# Substitutions in a minibinder against a DUF4170 protein

The binder covered a largely hydrophobic surface on a DUF4170 domain-containing protein from Alphaproteobacteria, formed by strands, a neighbouring helix and loops that included the acidic C-terminal tail. Every structure here, and every gain, loss or lack of change, was estimated by computation rather than measured.

Target sequence: MSRQDLYLVFGGALVDPRENVLAEPDKTDVVGVFATYDAALKAWRGRSQANVDDAYVRYFIAPLHRLMHPDEEGV

Starting 85-residue binder: SELKELLKVINAAIILSRFAIKMPEHQKLVIVILKKLFSRYPMGEKMVKMLSEMEGMNEEERKEGFKEVIEEAKKLREEVEKLLQ

Predicted starting complex, target first:
């Protein structure tokens, strides 16, 4: 299999809670890369709950296998 | 295992580098993400150095840098896969 589901979980403080723009990209909290959505969701939930009192901190799950069009994958 | 985790990081690096070549506005974020991921592993030291050098480059130089990152990631993947056999 040259294709693999991969999920990146990362986050940090936003410029504006209404926009998904990191205020300090150099301080991005990179949680990890996960092979399943369930593992990514657990990591995402843990970090989100740890920062629940800060409306400006947000975490994301990026499905890397869908970031590019399928015909450009070579993993 | 630590090698299996590194393998996921390597595969993520190939995907994210291709993305950064196609979408230059994300180059700086991709560099940060990959540096932090590879910094967790001794075998990632060369990759971290390559990415750090790219921070001082312009957009077109960074595109070439990401192509080099992809080549290095493929070499590293072969090494990790051999160790997992």
């Amino acid at each position: 299999m040259s294709r693999q589901d991969l999920y990146l979980v990362f986050g940090g403080a936003l410029v504006d809670p209404r926009e998904n723009v990191l205020a300090e990209p150099d301080k991005t909290d990179v949680v990890g890369v996960f092979a399943t959505y369930d593992a990514a969701l657990k990591a995402w939930r843990g970090r989100s709950q740890a920062n629940v009192d800060d409306a400006y901190v947000r975490y994301f799950i990026a499905p890397l296998h869908r970031l590019m069009h399928p015909d450009e994958e070579g993993v | 295992s630590e090698l299996k985790e590194l393998l996921k990081v390597i595969n993520a690096a190939i995907i994210l580098s291709r993305f950064a070549i196609k979408m230059p506005e994300h180059q700086k974020l991709v560099i940060v993400i990959l540096k932090k991921l590879f910094s967790r592993y001794p075998m990632g030291e060369k990759m971290v150095k390559m990415l750090s050098e790219m921070e001082g480059m312009n957009e077109e130089e960074r595109k070439e840098g990401f192509k080099e990152v992809i080549e290095e990631a493929k070499k590293l993947r072969e090494e990790v896969e051999k160790l997992l056999q």

The binder's first helix lay against target L6, V33, L64, L67 and the tail, while its second ran along target D26 to V33. Each mutant was made from, and compared with, the best design so far.

## E to L at position 5

Binder E5, in the first helix, only grazed target V33. With leucine there, the design was predicted to bind far worse. L5 found no lasting partner, and binder N11, I14 and I15 all lost target V75, although the contacts did not explain this distant effect.

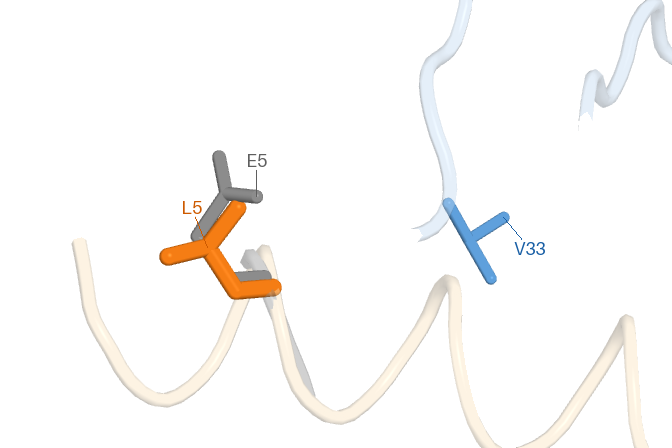
E to L at position 5 near target V33, with the old side chain gray, the new one orange and target residues blue. Each close-up shows one of several predicted models, with close polar atoms joined by dashes; the text goes by what most predictions agree on, which may be fewer bonds.

## K to P at position 22

Binder K22, late in the first helix, formed a salt bridge with target E72. Proline was predicted to be harmless but no advance. It made no stable contact, while binder L29 picked up target L22. The salt bridge was apparently dispensable, or the new packing offset its loss.

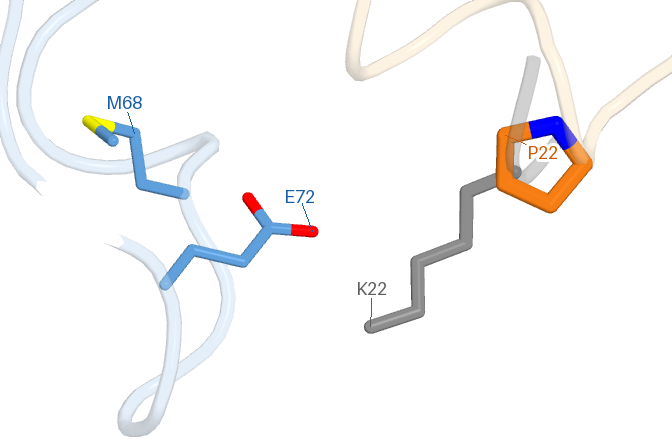
K to P at position 22, with target M68 and E72.

## V to K at position 32

Binder V32, in the second helix, rested against target D26. The modelled interface deteriorated sharply with lysine, and the binder could no longer be placed reliably. Despite the nearby acid, this spot may have suited a compact side chain better than a long, charged one.

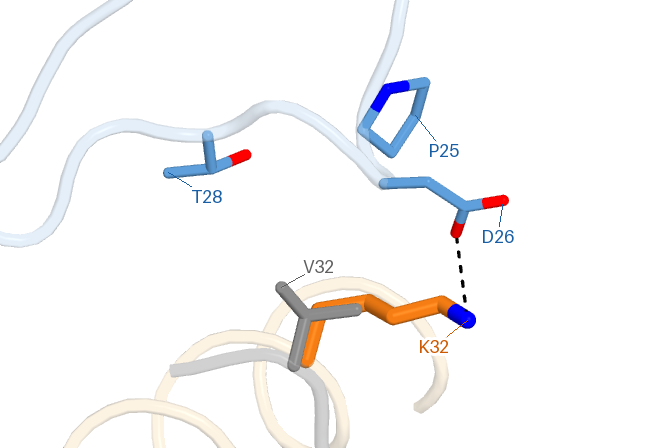
V to K at position 32, with target P25, D26 and T28.

## I to Y at position 33

Binder I33, in the second helix, nestled against target strand residues L8 and V30. Tyrosine was predicted to be very harmful and left the binding arrangement uncertain. Its rigid ring and polar hydroxyl probably fitted poorly on this aliphatic patch.

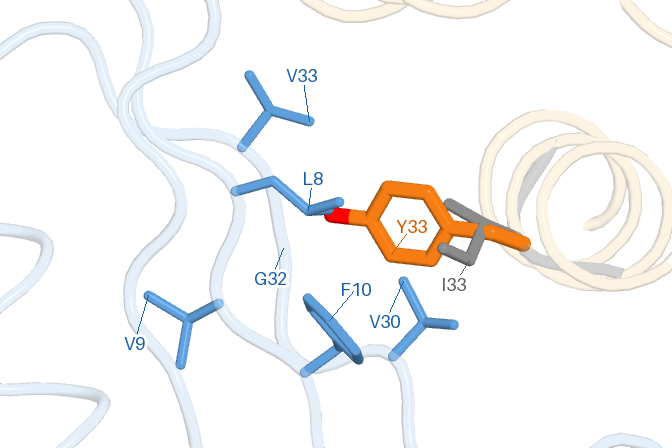
I to Y at position 33, overlaid on the earlier design's pose, with target L8, F10 and V30.

## L to Y at position 37 and R to N at position 40

In the second helix, binder L37 touched target V30 and V33, and binder R40 hydrogen-bonded to the backbone of target V30 and V31. This mutant was predicted to bind much worse, and no trustworthy arrangement emerged. Tyrosine may have crowded the strand, or asparagine fallen short of it; the two effects could not be separated.

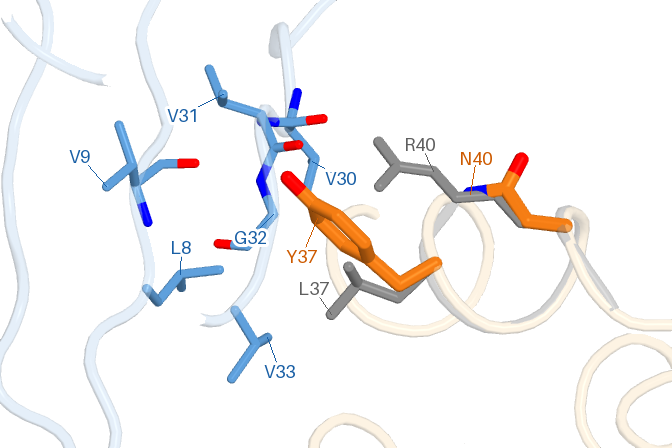
L to Y at position 37 and R to N at position 40, overlaid on the earlier design's pose, with target V30 to V33.

## K to E at position 22 and R to Y at position 40

Binder K22 paired with target E72, and binder R40 held the target's strand backbone. Replacing both made the modelled interface deteriorate severely. E22 lay against target M68, Y40 had no persistent contact, and binder R18 took over the salt bridge to E72. An acid near the acidic tail may have been unfavorable, but the tyrosine could also have been responsible.

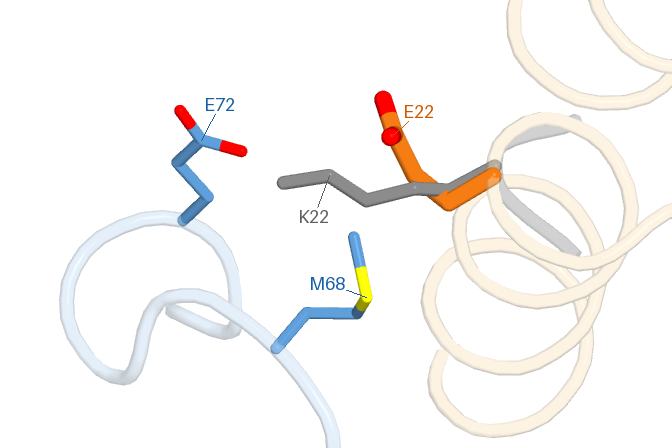
K to E at position 22, with target M68 and E72.

## E to K at position 78

Binder E78, in the fourth helix, had no regular contact with the target. Lysine was predicted to be helpful, and this mutant became the best design so far. K78 made no stable contact either, and binder I14 lost target V75, so contacts did not explain the gain. Longer-range attraction to the acidic tail was one possibility.

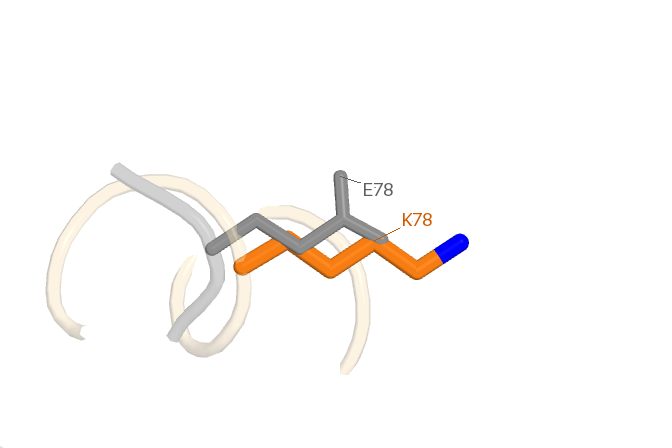
E to K at position 78, with no target residue close enough to draw.

## E to K at position 68

Binder E68 also sat in the fourth helix without a steady target partner. Here lysine was predicted to be harmful. K68 likewise stayed off the target, leaving the cause unclear, but added positive charge was evidently no general recipe.

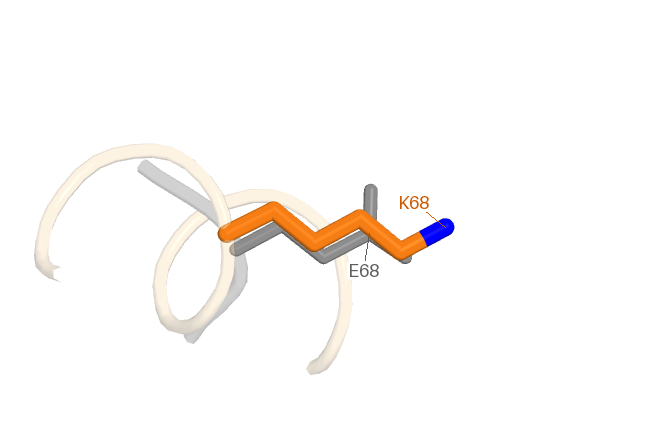
E to K at position 68, with no target residue within drawing range.

## K to L at position 8 and R to Y at position 18

In the first helix, binder K8 leaned on target L6 and A35, while binder R18 brushed target M68 and the tail. The modelled interface improved, and both substitutions were carried forward. Binder L8 reached target L6, V33, F34 and A35, binder Y18 skimmed target G74, and binder L37 gained target G32. Fuller hydrophobic packing by leucine was a plausible reason, though neither substitution was tested alone.

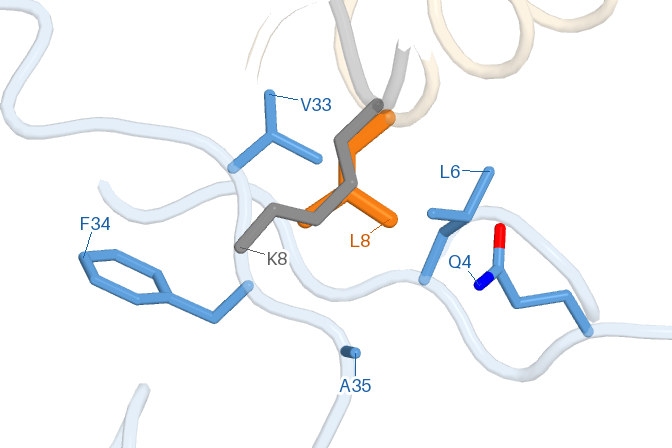
K to L at position 8, with target L6, V33, F34 and A35.

## K to R at position 22

Binder K22 now rested on target H69. With arginine, the design was predicted to bind better and became the best design so far. R22 hydrogen-bonded to target H69 and the L67 backbone and formed a salt bridge with target E72, while binder N11 gained packing against target V75. The broad guanidinium group probably helped by engaging several partners at once.

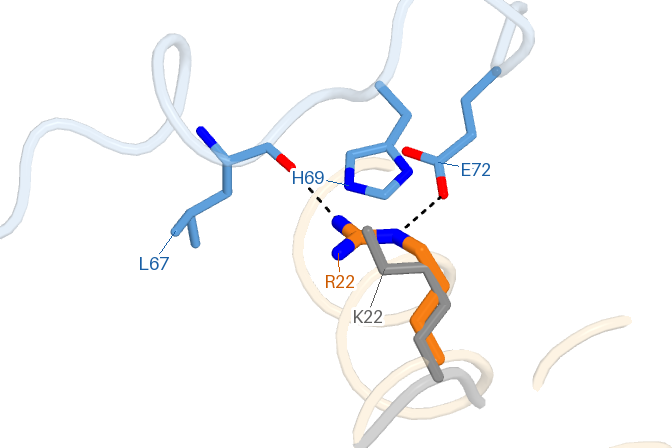
K to R at position 22, with target L67, H69 and E72.

## Y to W at position 18 and K to L at position 36

By now binder Y18 lay along target E72 and E73, hydrogen-bonding to the latter's backbone. Binder K36, in the second helix, touched target V30 and bonded to the backbone of target D26 and T28. Together the substitutions were predicted to be harmful. W18 kept the backbone bond and lay against target M68 and E72; L36 kept only V30, and binder L29 gained target T28. Losing lysine's hydrogen bonds was a likely cost, although tryptophan's bulk could not be excluded.

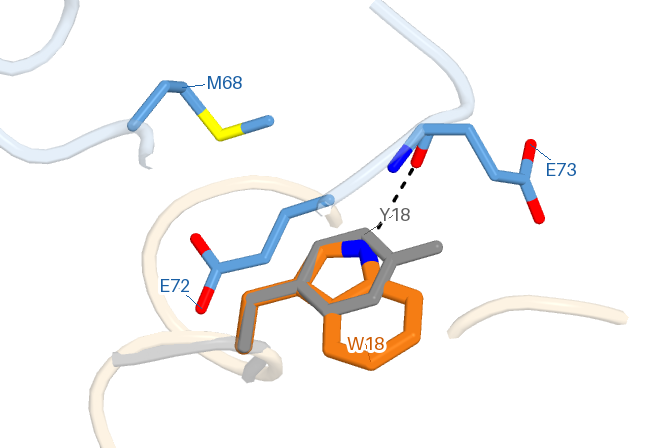
Y to W at position 18, with target M68, E72 and E73.

## L to A at position 8

Binder L8 covered target L6, V33, F34 and A35. The modelled interface deteriorated when it was trimmed to alanine. A8 scarcely reached L6 and V33, suggesting that the patch needed a larger hydrophobic side chain.

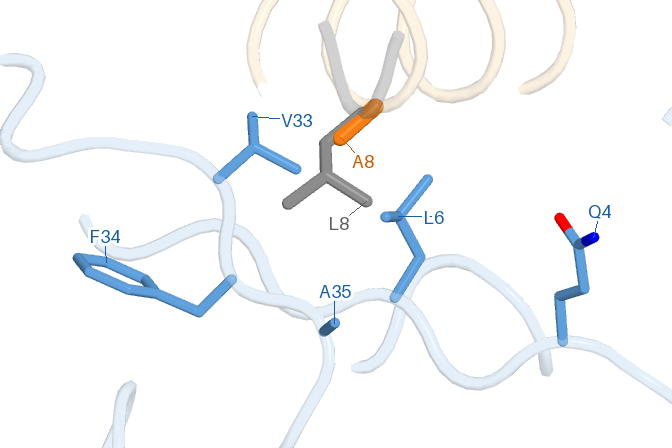
L to A at position 8, with target L6, V33, F34 and A35.

## I to M at position 33

Binder I33 still sat on target L8 and V30. Methionine was predicted to be harmless, though it was not adopted. It kept both partners, presumably because a flexible nonpolar chain could adapt where tyrosine could not.

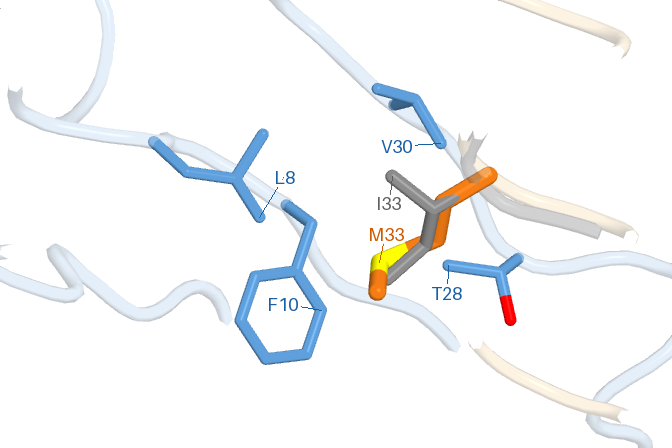
I to M at position 33, with target L8, F10, T28 and V30.

## F to Y at position 19 and R to K at position 40

Binder F19, in the first helix, met target L67, and binder R40 bonded to the backbone of target V30 and V31. The modelled interface was about as good as before, and the pair was not kept. Y19 retained L67, whereas K40 had no lasting contact. Arginine's hydrogen bonds therefore seemed dispensable here, cautioning against blaming their loss alone for the earlier setbacks.

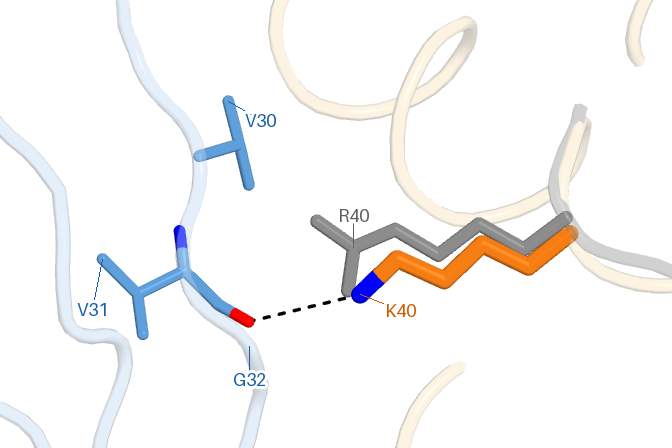
R to K at position 40, with target V30, V31 and G32.

## L to V at position 8 and K to R at position 74

Binder L8 spanned the patch around target L6 and V33, while binder K74, in the fourth helix, just reached target G74. Predicted binding was far worse. V8 held only V33, and R74 grazed target E72 and V75. Binder I14 lost target G74 and V75, and binder Y18 lost its backbone bond. Valine may have been too short, like alanine, but arginine could also have disturbed the tail.

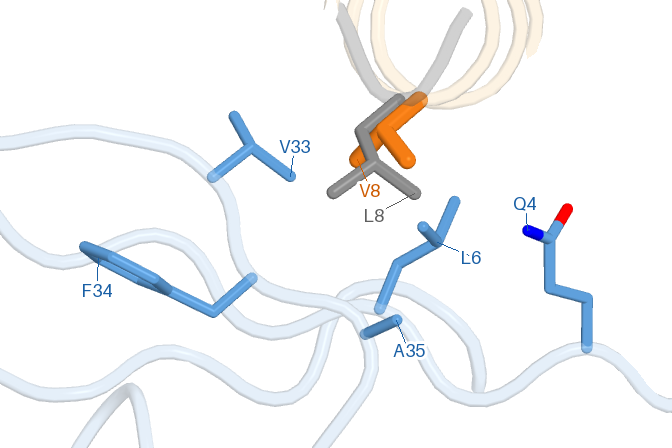
L to V at position 8, with target L6, V33, F34 and A35.

## Y to F at position 18

Binder Y18 lay against target E72 and E73 and bonded to the E73 backbone. Removing its hydroxyl was predicted to be harmless, without displacing the best design so far. F18 kept only E72, and binder N11 lost a hydrogen bond to target Q4. The hydroxyl apparently contributed little.

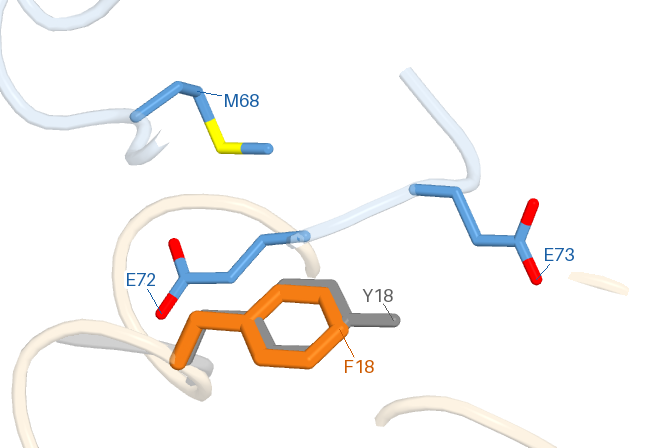
Y to F at position 18, with target M68, E72 and E73.

## The final design

The best design overall carried K to L at position 8, R to Y at position 18, K to R at position 22 and E to K at position 78. It was predicted to bind far better than the start, with a confidently modelled interface.

Final sequence: SELKELLLVINAAIILSYFAIRMPEHQKLVIVILKKLFSRYPMGEKMVKMLSEMEGMNEEERKEGFKEVIEEAKKLRKEVEKLLQ

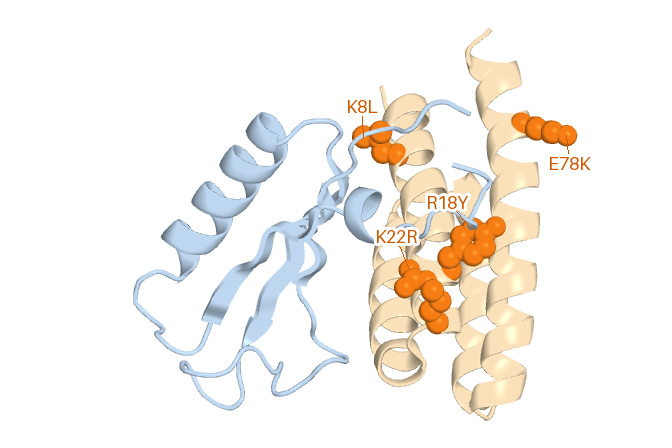
The final complex, with the target pale blue, the binder pale orange and side chains differing from the start as orange spheres.

## What this target wants from a binder

The predictions favored hydrophobic coverage of the strands: leucine at binder position 8, and isoleucine or methionine at 33. Binder A12 and L37 completed that face, while binder I15, L16 and an aromatic residue at 19 covered the target helix, although these were tested little or not at all.

At the polar rim, the predictions favored arginine at binder position 22 and accepted tyrosine or phenylalanine at 18. Keeping K36 and either arginine or lysine at 40 looked prudent, on evidence from paired substitutions only. Lysine at 78 was favored without any steady contact.

The predictions argued against a small residue at binder position 8, tyrosine at 33, lysine at 32 or 68, and leucine at 5. Even positions with little or no target contact could not be assumed free to change.